# Side-chain swaps in a minibinder against an S-protein homolog

The target was an S-protein homolog from Dillenia turbinata.

Target sequence: METTLCAMAIVLVFANLGGKAMGDQIQVRIQNQLGEAMNIKIHCQTREKDLGSKVIAKGEEIEWRTISTKQGLPYYCDVEWNEGNGFRFKAFSSSKGGRCQSECFWGIREGGPLLLNQHKGTWDLMPFNPLPV

Starting binder: MPASMNYVYVPYRPGPGAPLRQYRVRIPDMTLEELEQRREAIRQLLEEEEDEEDRNSLENNYEIFSLLIARYRRRHQ

Backbone model:
Amino acid sequence: METTLCAMAIVLVFANLGGKAMGDQIQVRIQNQLGEAMNIKIHCQTREKDLGSKVIAKGEEIEWRTISTKQGLPYYCDVEWNEGNGFRFKAFSSSKGGRCQSECFWGIREGGPLLLNQHKGTWDLMPFNPLPV
Amino acid sequence: MPASMNYVYVPYRPGPGAPLRQYRVRIPDMTLEELEQRREAIRQLLEEEEDEEDRNSLENNYEIFSLLIARYRRRHQ
């Protein structure tokens, strides 16, 4: 009687573990893909976590892992190179699960942020904004 | 100082429902074909986008590339 209830509780706990945030993490990578060999100053953050400001040379990247479920906060990144060049973009958003497959791999180019489409093998333009004043 | 037409001024909306503001955009080193491909990609994204913030960004992006295309055509006619 008591043993049966314990077994059922264990089974229910295991059944509820499916789809937990631990299995729903994704890597985000952002690479400097500028045509000219210019450094990018990049600063990514959520309202709760600040990844700090970093400088990346052409071909270099930053990376981190984040929760891809709806509990994950969106990451906004400001990128800047030379005086007056730059933009802000949403490098991750859990509301849509991202447009990523196994990872979110971004290339920063002069015309805007590109996200690798792993299904097509193409770099797809994504939304971006002016840097905040 | 470098070439006099390094920038264009574009109206943009900082967020959904916000008043238009002016933004100075550096003219990218892109061909007409590249500019047109980016604007078409943005148009296709707008067909699917339901997020109000992302739609606002895409609308601004479409206008930016439209102005860059128009500038390109005026200077190469």

All structures here were computed, and every verdict on binding is a prediction drawn from a modelled interface, not a measurement.

Step 1. D54H replaced an aspartate in the binder's second helix that formed salt bridges with target K90 and K96. Predicted affinity fell sharply below that of the starting design, which remained the incumbent. The variant could not be placed reliably on the target. A mostly neutral histidine probably could not stand in for a carboxylate between two lysines.

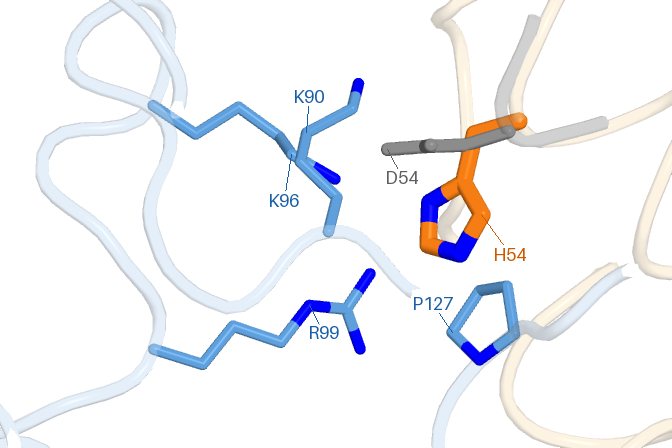
D54H is overlaid on the earlier pose near target K90 and K96, with the old side chain gray, the new one orange and target residues blue. In every panel, a dashed line is a polar contact in that particular model; the text follows the consensus of the predictions, so the two can differ.

Step 2. F65Y added a hydroxyl to a second-helix ring that lay against target F128. The swap was predicted to strengthen binding and became the incumbent. Y65 hydrogen-bonded to the backbone of target G111 and rested on L125, while binder R26 gained a salt bridge with target E110. The hydroxyl likely supplied a polar anchor while preserving aromatic packing.

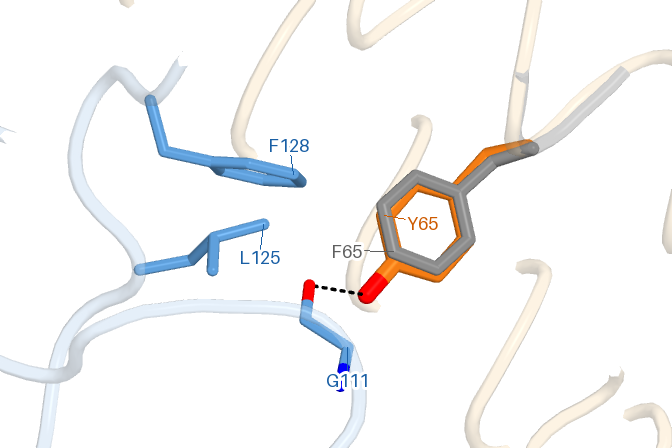
F65Y is shown with target G111, L125 and F128.

Step 3. E53P removed a second-helix glutamate that paired with target K90. The modelled interaction got weaker. Proline made no lasting contact, and both the lost charge and its tendency to disrupt helices may have mattered.

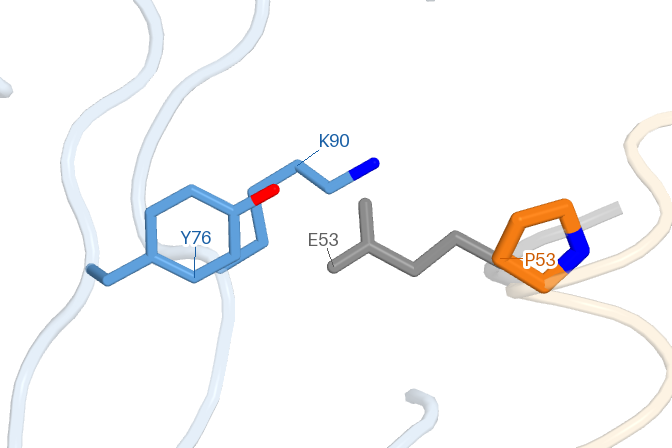
E53P is shown with target Y76 and K90.

Step 4. R38F/Y65K changed two residues that touched target L125. Binder R38, in the first helix, also hydrogen-bonded to the backbone of target E110, and Y65 to that of G111. The pair scored far below the incumbent. F38 still met L125, but K65 only grazed the target. Both hydrogen bonds disappeared, as did binder Y7's bond to the target E83 backbone and the R26 salt bridge. Either swap could have been responsible.

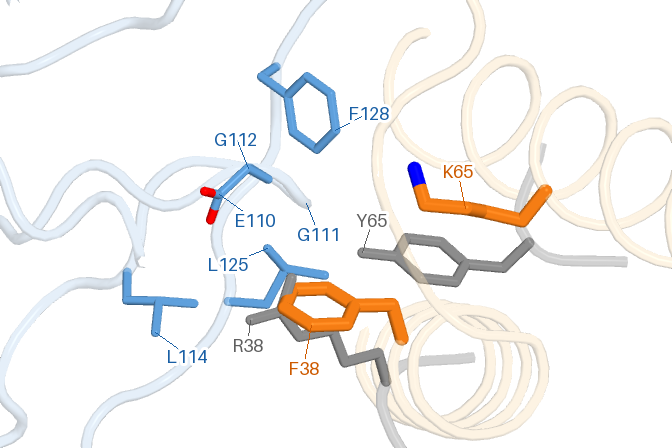
R38F/Y65K is shown with target E110, G111, L125 and F128.

Step 5. D54F put an aromatic ring in place of the aspartate bridging target K90 and K96. Predicted affinity decreased steeply, and no dependable binding arrangement emerged. Together with D54H, this suggested that the lysines favor a small, negatively charged partner over a ring.

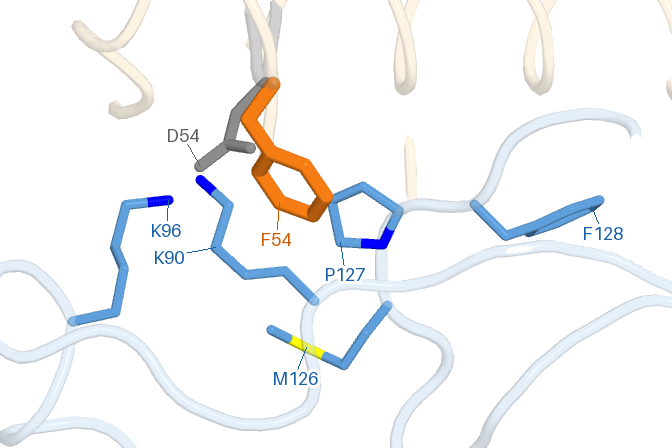
D54F is overlaid on the earlier pose near target K90, K96 and P127.

Step 6. R26L altered a second-strand arginine that leaned on target N85 and paired with E110. Predicted affinity was essentially unchanged, so the incumbent stayed. Leucine kept the N85 contact, and binder Y12 gained packing and a hydrogen bond with target N129. The salt bridge was apparently dispensable, or its loss was offset.

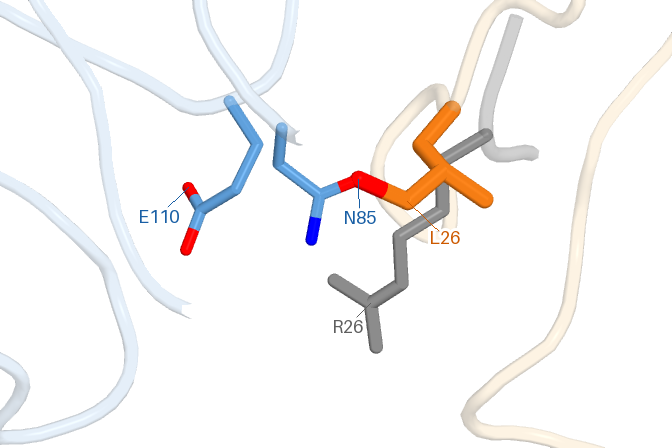
R26L is shown with target N85 and E110.

Step 7. L58Y enlarged a second-helix residue seated on target P127. The modelled interaction became much weaker. Tyrosine still touched P127, but binder Y7 lost its hydrogen bond, and R26 left target N85 and E110 for E36. The larger ring may have fitted poorly and disturbed distant contacts.

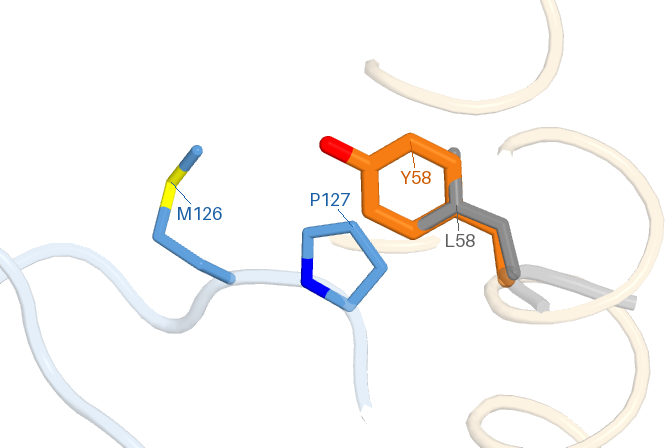
L58Y is shown with target M126 and P127.

Step 8. E53Y/S57K replaced two second-helix residues, the glutamate paired with target K90 and a serine hydrogen-bonded to target N129. This was predicted to weaken binding greatly. Y53 found no stable partner, while K57 lay along target P127, F128 and N129. The binder shifted, bringing its P28 against target E110 and breaking the R26 salt bridge. New packing seemingly did not repay the lost polar contacts, though the swaps could not be judged separately.

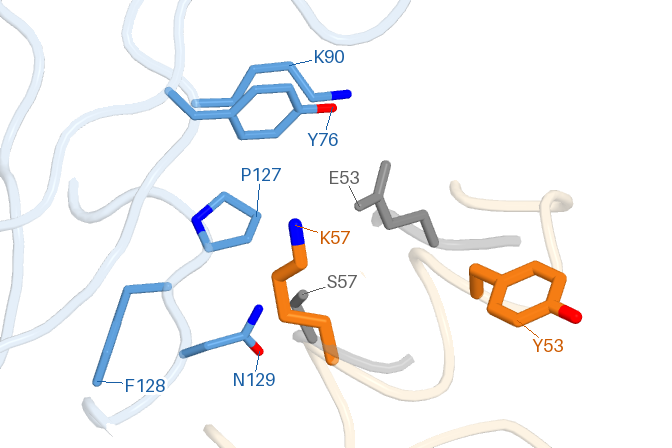
E53Y/S57K is shown with target Y76, K90, P127, F128 and N129.

Step 9. Y23Q/N61F changed a second-strand tyrosine resting on target P130 and a second-helix asparagine that touched target F128 and hydrogen-bonded to its backbone. Predicted affinity fell a long way, and the model gave no trustworthy placement. Phenylalanine cannot make the asparagine's hydrogen bond, a plausible cause, although Y23Q may have contributed.

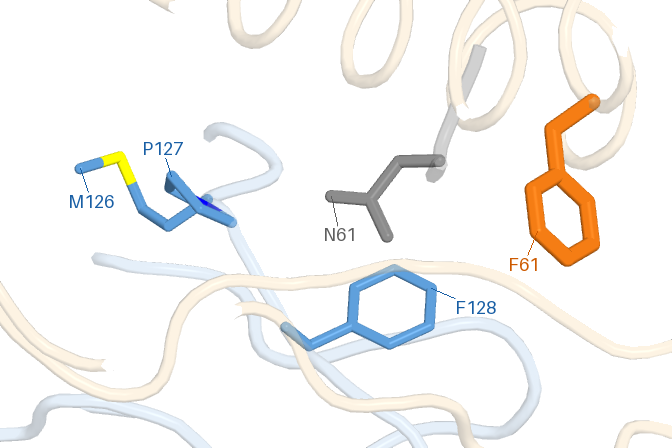
N61F is overlaid on the earlier pose near target M126, P127 and F128.

Step 10. L45I reshaped a first-helix side chain that only brushed target L125. It scored below the incumbent. Isoleucine brushed L125 just as lightly, so the contacts did not explain the decline.

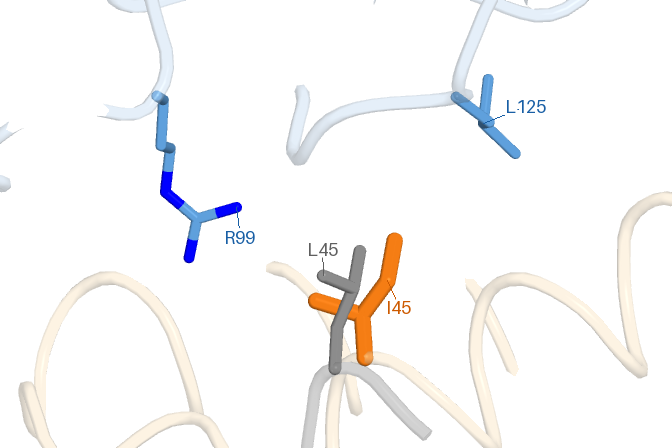
L45I is shown with target R99 and L125.

Step 11. Y23E/M30S replaced the tyrosine on target P130 and a loop methionine in faint contact with target E110 and G111. Predicted affinity decreased markedly. Neither new residue held on to the target, and the binder moved. Its R38 met target G111, but the Y7 hydrogen bond, the R26 salt bridge and Y65's packing on target L125 were lost. The displacement probably mattered, but could not be assigned to one swap.

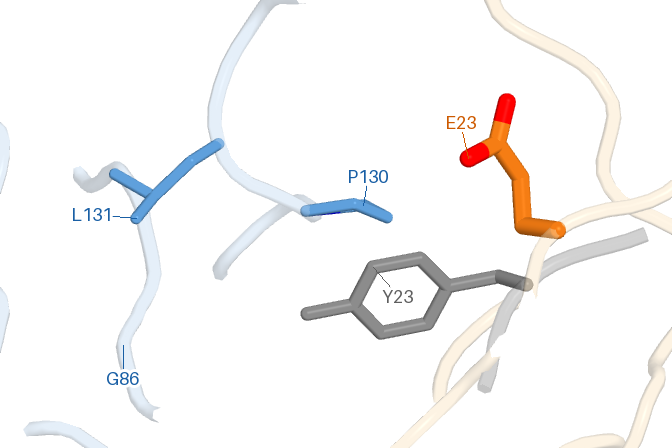
Y23E is shown with target G86, P130 and L131.

Step 12. R38L changed the arginine that hydrogen-bonded to the target E110 backbone and lay on L125. The variant scored far below the incumbent. Leucine retained the L125 contact without the hydrogen bond, while binder Y65 slipped off L125 and R26 lost its salt bridge. A purely hydrophobic side chain seemed insufficient here, consistent with step 4.

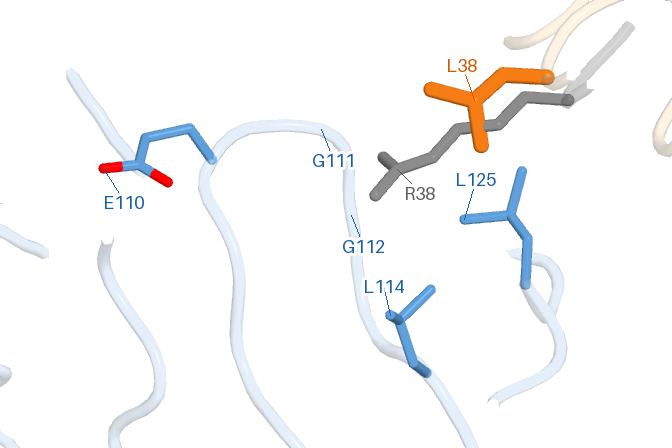
R38L is shown with target E110, G111, L114 and L125.

Step 13. N61K exchanged the asparagine bonded to the target F128 backbone for a longer, charged residue. The swap was predicted to weaken binding severely, and the binder's position became uncertain. With step 9, this suggested that the site depends on the short reach and hydrogen-bonding geometry of the amide.

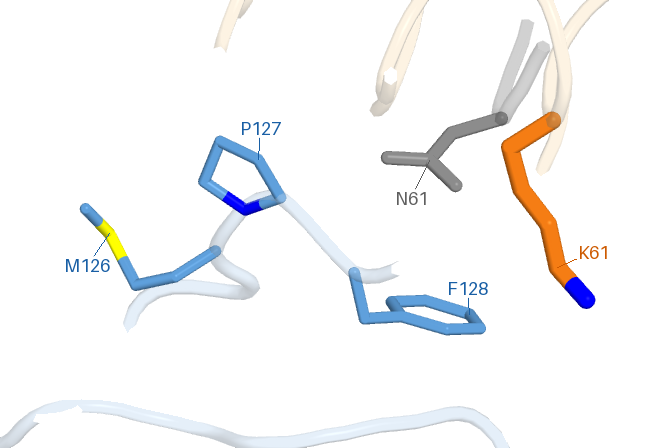
N61K is overlaid on the earlier pose near target M126, P127 and F128.

Step 14. V25Y/A41G changed residues in the second strand and first helix, neither of which had a persistent target contact. Predicted affinity rose, and the pair became the incumbent. Y25 hydrogen-bonded to the backbone of target G111 and nestled against G111 and F128, while G41 stayed out of contact. Binder P28 settled on target E110 and G111, Y7 traded its bond to target E83 for one to N85, and the R26 salt bridge was lost. The tyrosine's reach offered the likeliest explanation, but neither swap was tested alone.

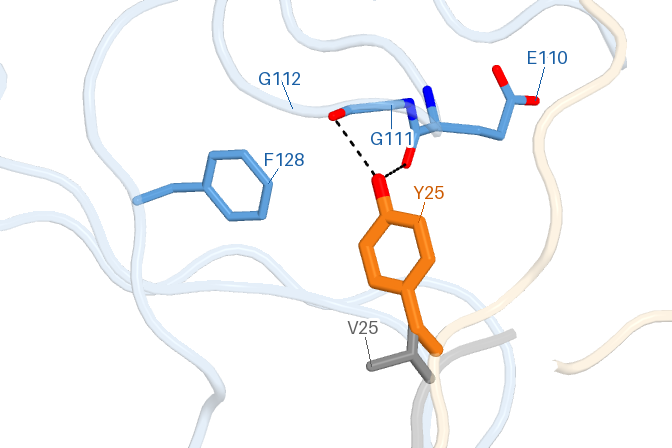
V25Y is shown with target E110, G111, G112 and F128.

Step 15. R26P/S57A replaced the arginine resting on target N85 and the serine bonded to target N129. The pair scored level with the incumbent and was not kept. P26 still met N85, whereas A57 only skimmed target P127, F128 and N129. Unless the two effects cancelled, neither the arginine's charge nor the serine's hydroxyl was essential.

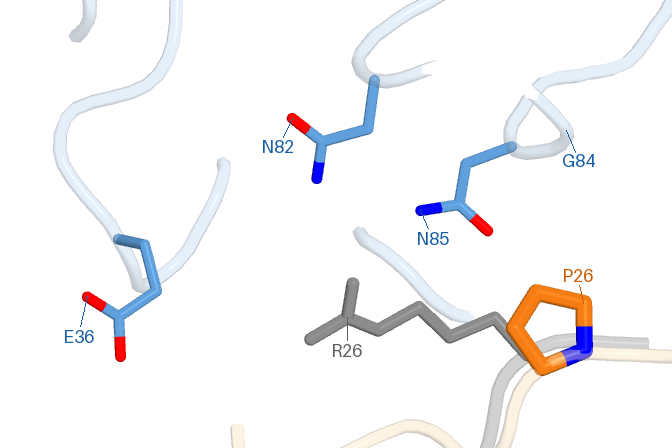
R26P is shown with target E36, G84 and N85.

Step 16. R38H revisited an arginine that now lay on target L114 and L125, close to the like charge of target R109. Predicted affinity held steady, and the incumbent stayed. Histidine kept only the L125 contact, and binder Y7 lost its bond to target N85. Relief of repulsion may have balanced these losses. Because the background had changed, this was no direct comparison with R38L.

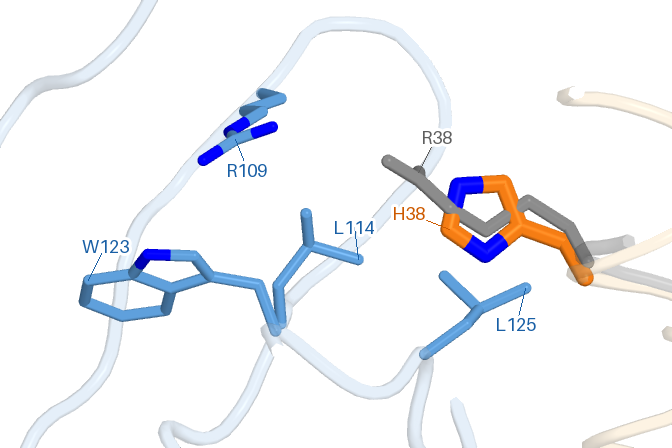
R38H is shown with target R109, L114, W123 and L125.

Step 17. Y23G removed the second-strand ring that rested on target P130. The modelled interaction got stronger, making this the incumbent. Glycine only brushed the target's tail, P130 to V133, but binder Y9, V10 and Y12 gained packing on target V133, P130 and N129, respectively. Binder I64 lost contact with target F128. Removing the side chain probably let the tail lie closer to the binder's strands. Glutamine and glutamate might not have left that room, though both had been tried only alongside other swaps.

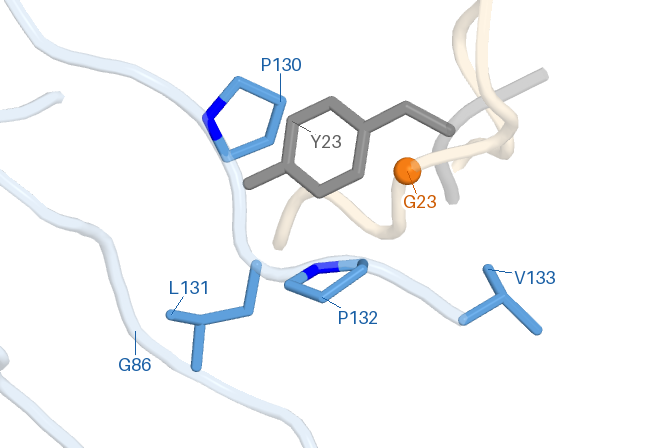
Y23G is shown with target P130, L131, P132 and V133.

The best design carried Y23G/V25Y/A41G/F65Y. It scored far above the starting binder, and its interface was predicted with confidence.

Final binder: MPASMNYVYVPYRPGPGAPLRQGRYRIPDMTLEELEQRREGIRQLLEEEEDEEDRNSLENNYEIYSLLIARYRRRHQ

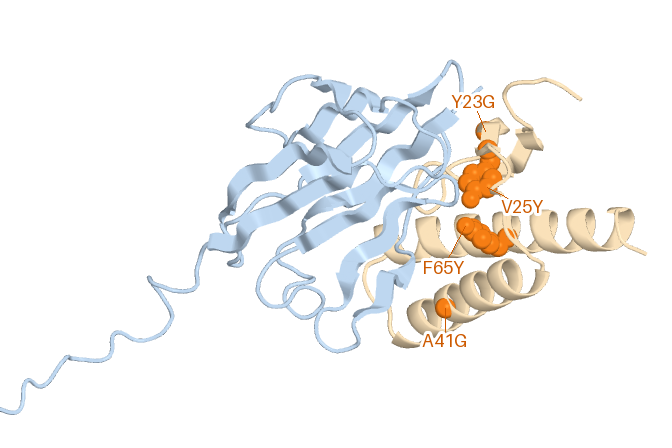
The final complex is shown with the target pale blue, the binder pale orange and the changed side chains as orange spheres.

The predictions favored acidic binder residues facing the target's basic patch. Binder D54 paired with target K90 and K96 and E53 with K90, supported by E49 and D51, which were never varied. Along target P127 and F128, the models preferred leucine at binder position 58 and asparagine at 61. Tyrosines at 25 and 65 combined hydrophobic packing with hydrogen bonds to the target G111 backbone.

The target's tail appeared to want room, which glycine at binder position 23 provided. In the final model, binder Q22 and R24 formed backbone hydrogen bonds with target V133 and L131. Beside target L125, the predictions favored leucine over isoleucine at binder position 45, and arginine or histidine at 38, while position 26 was tolerant. They argued against rings at 54, loss of the acid at 53, extra bulk at 58 or 61, and a purely hydrophobic residue at 38.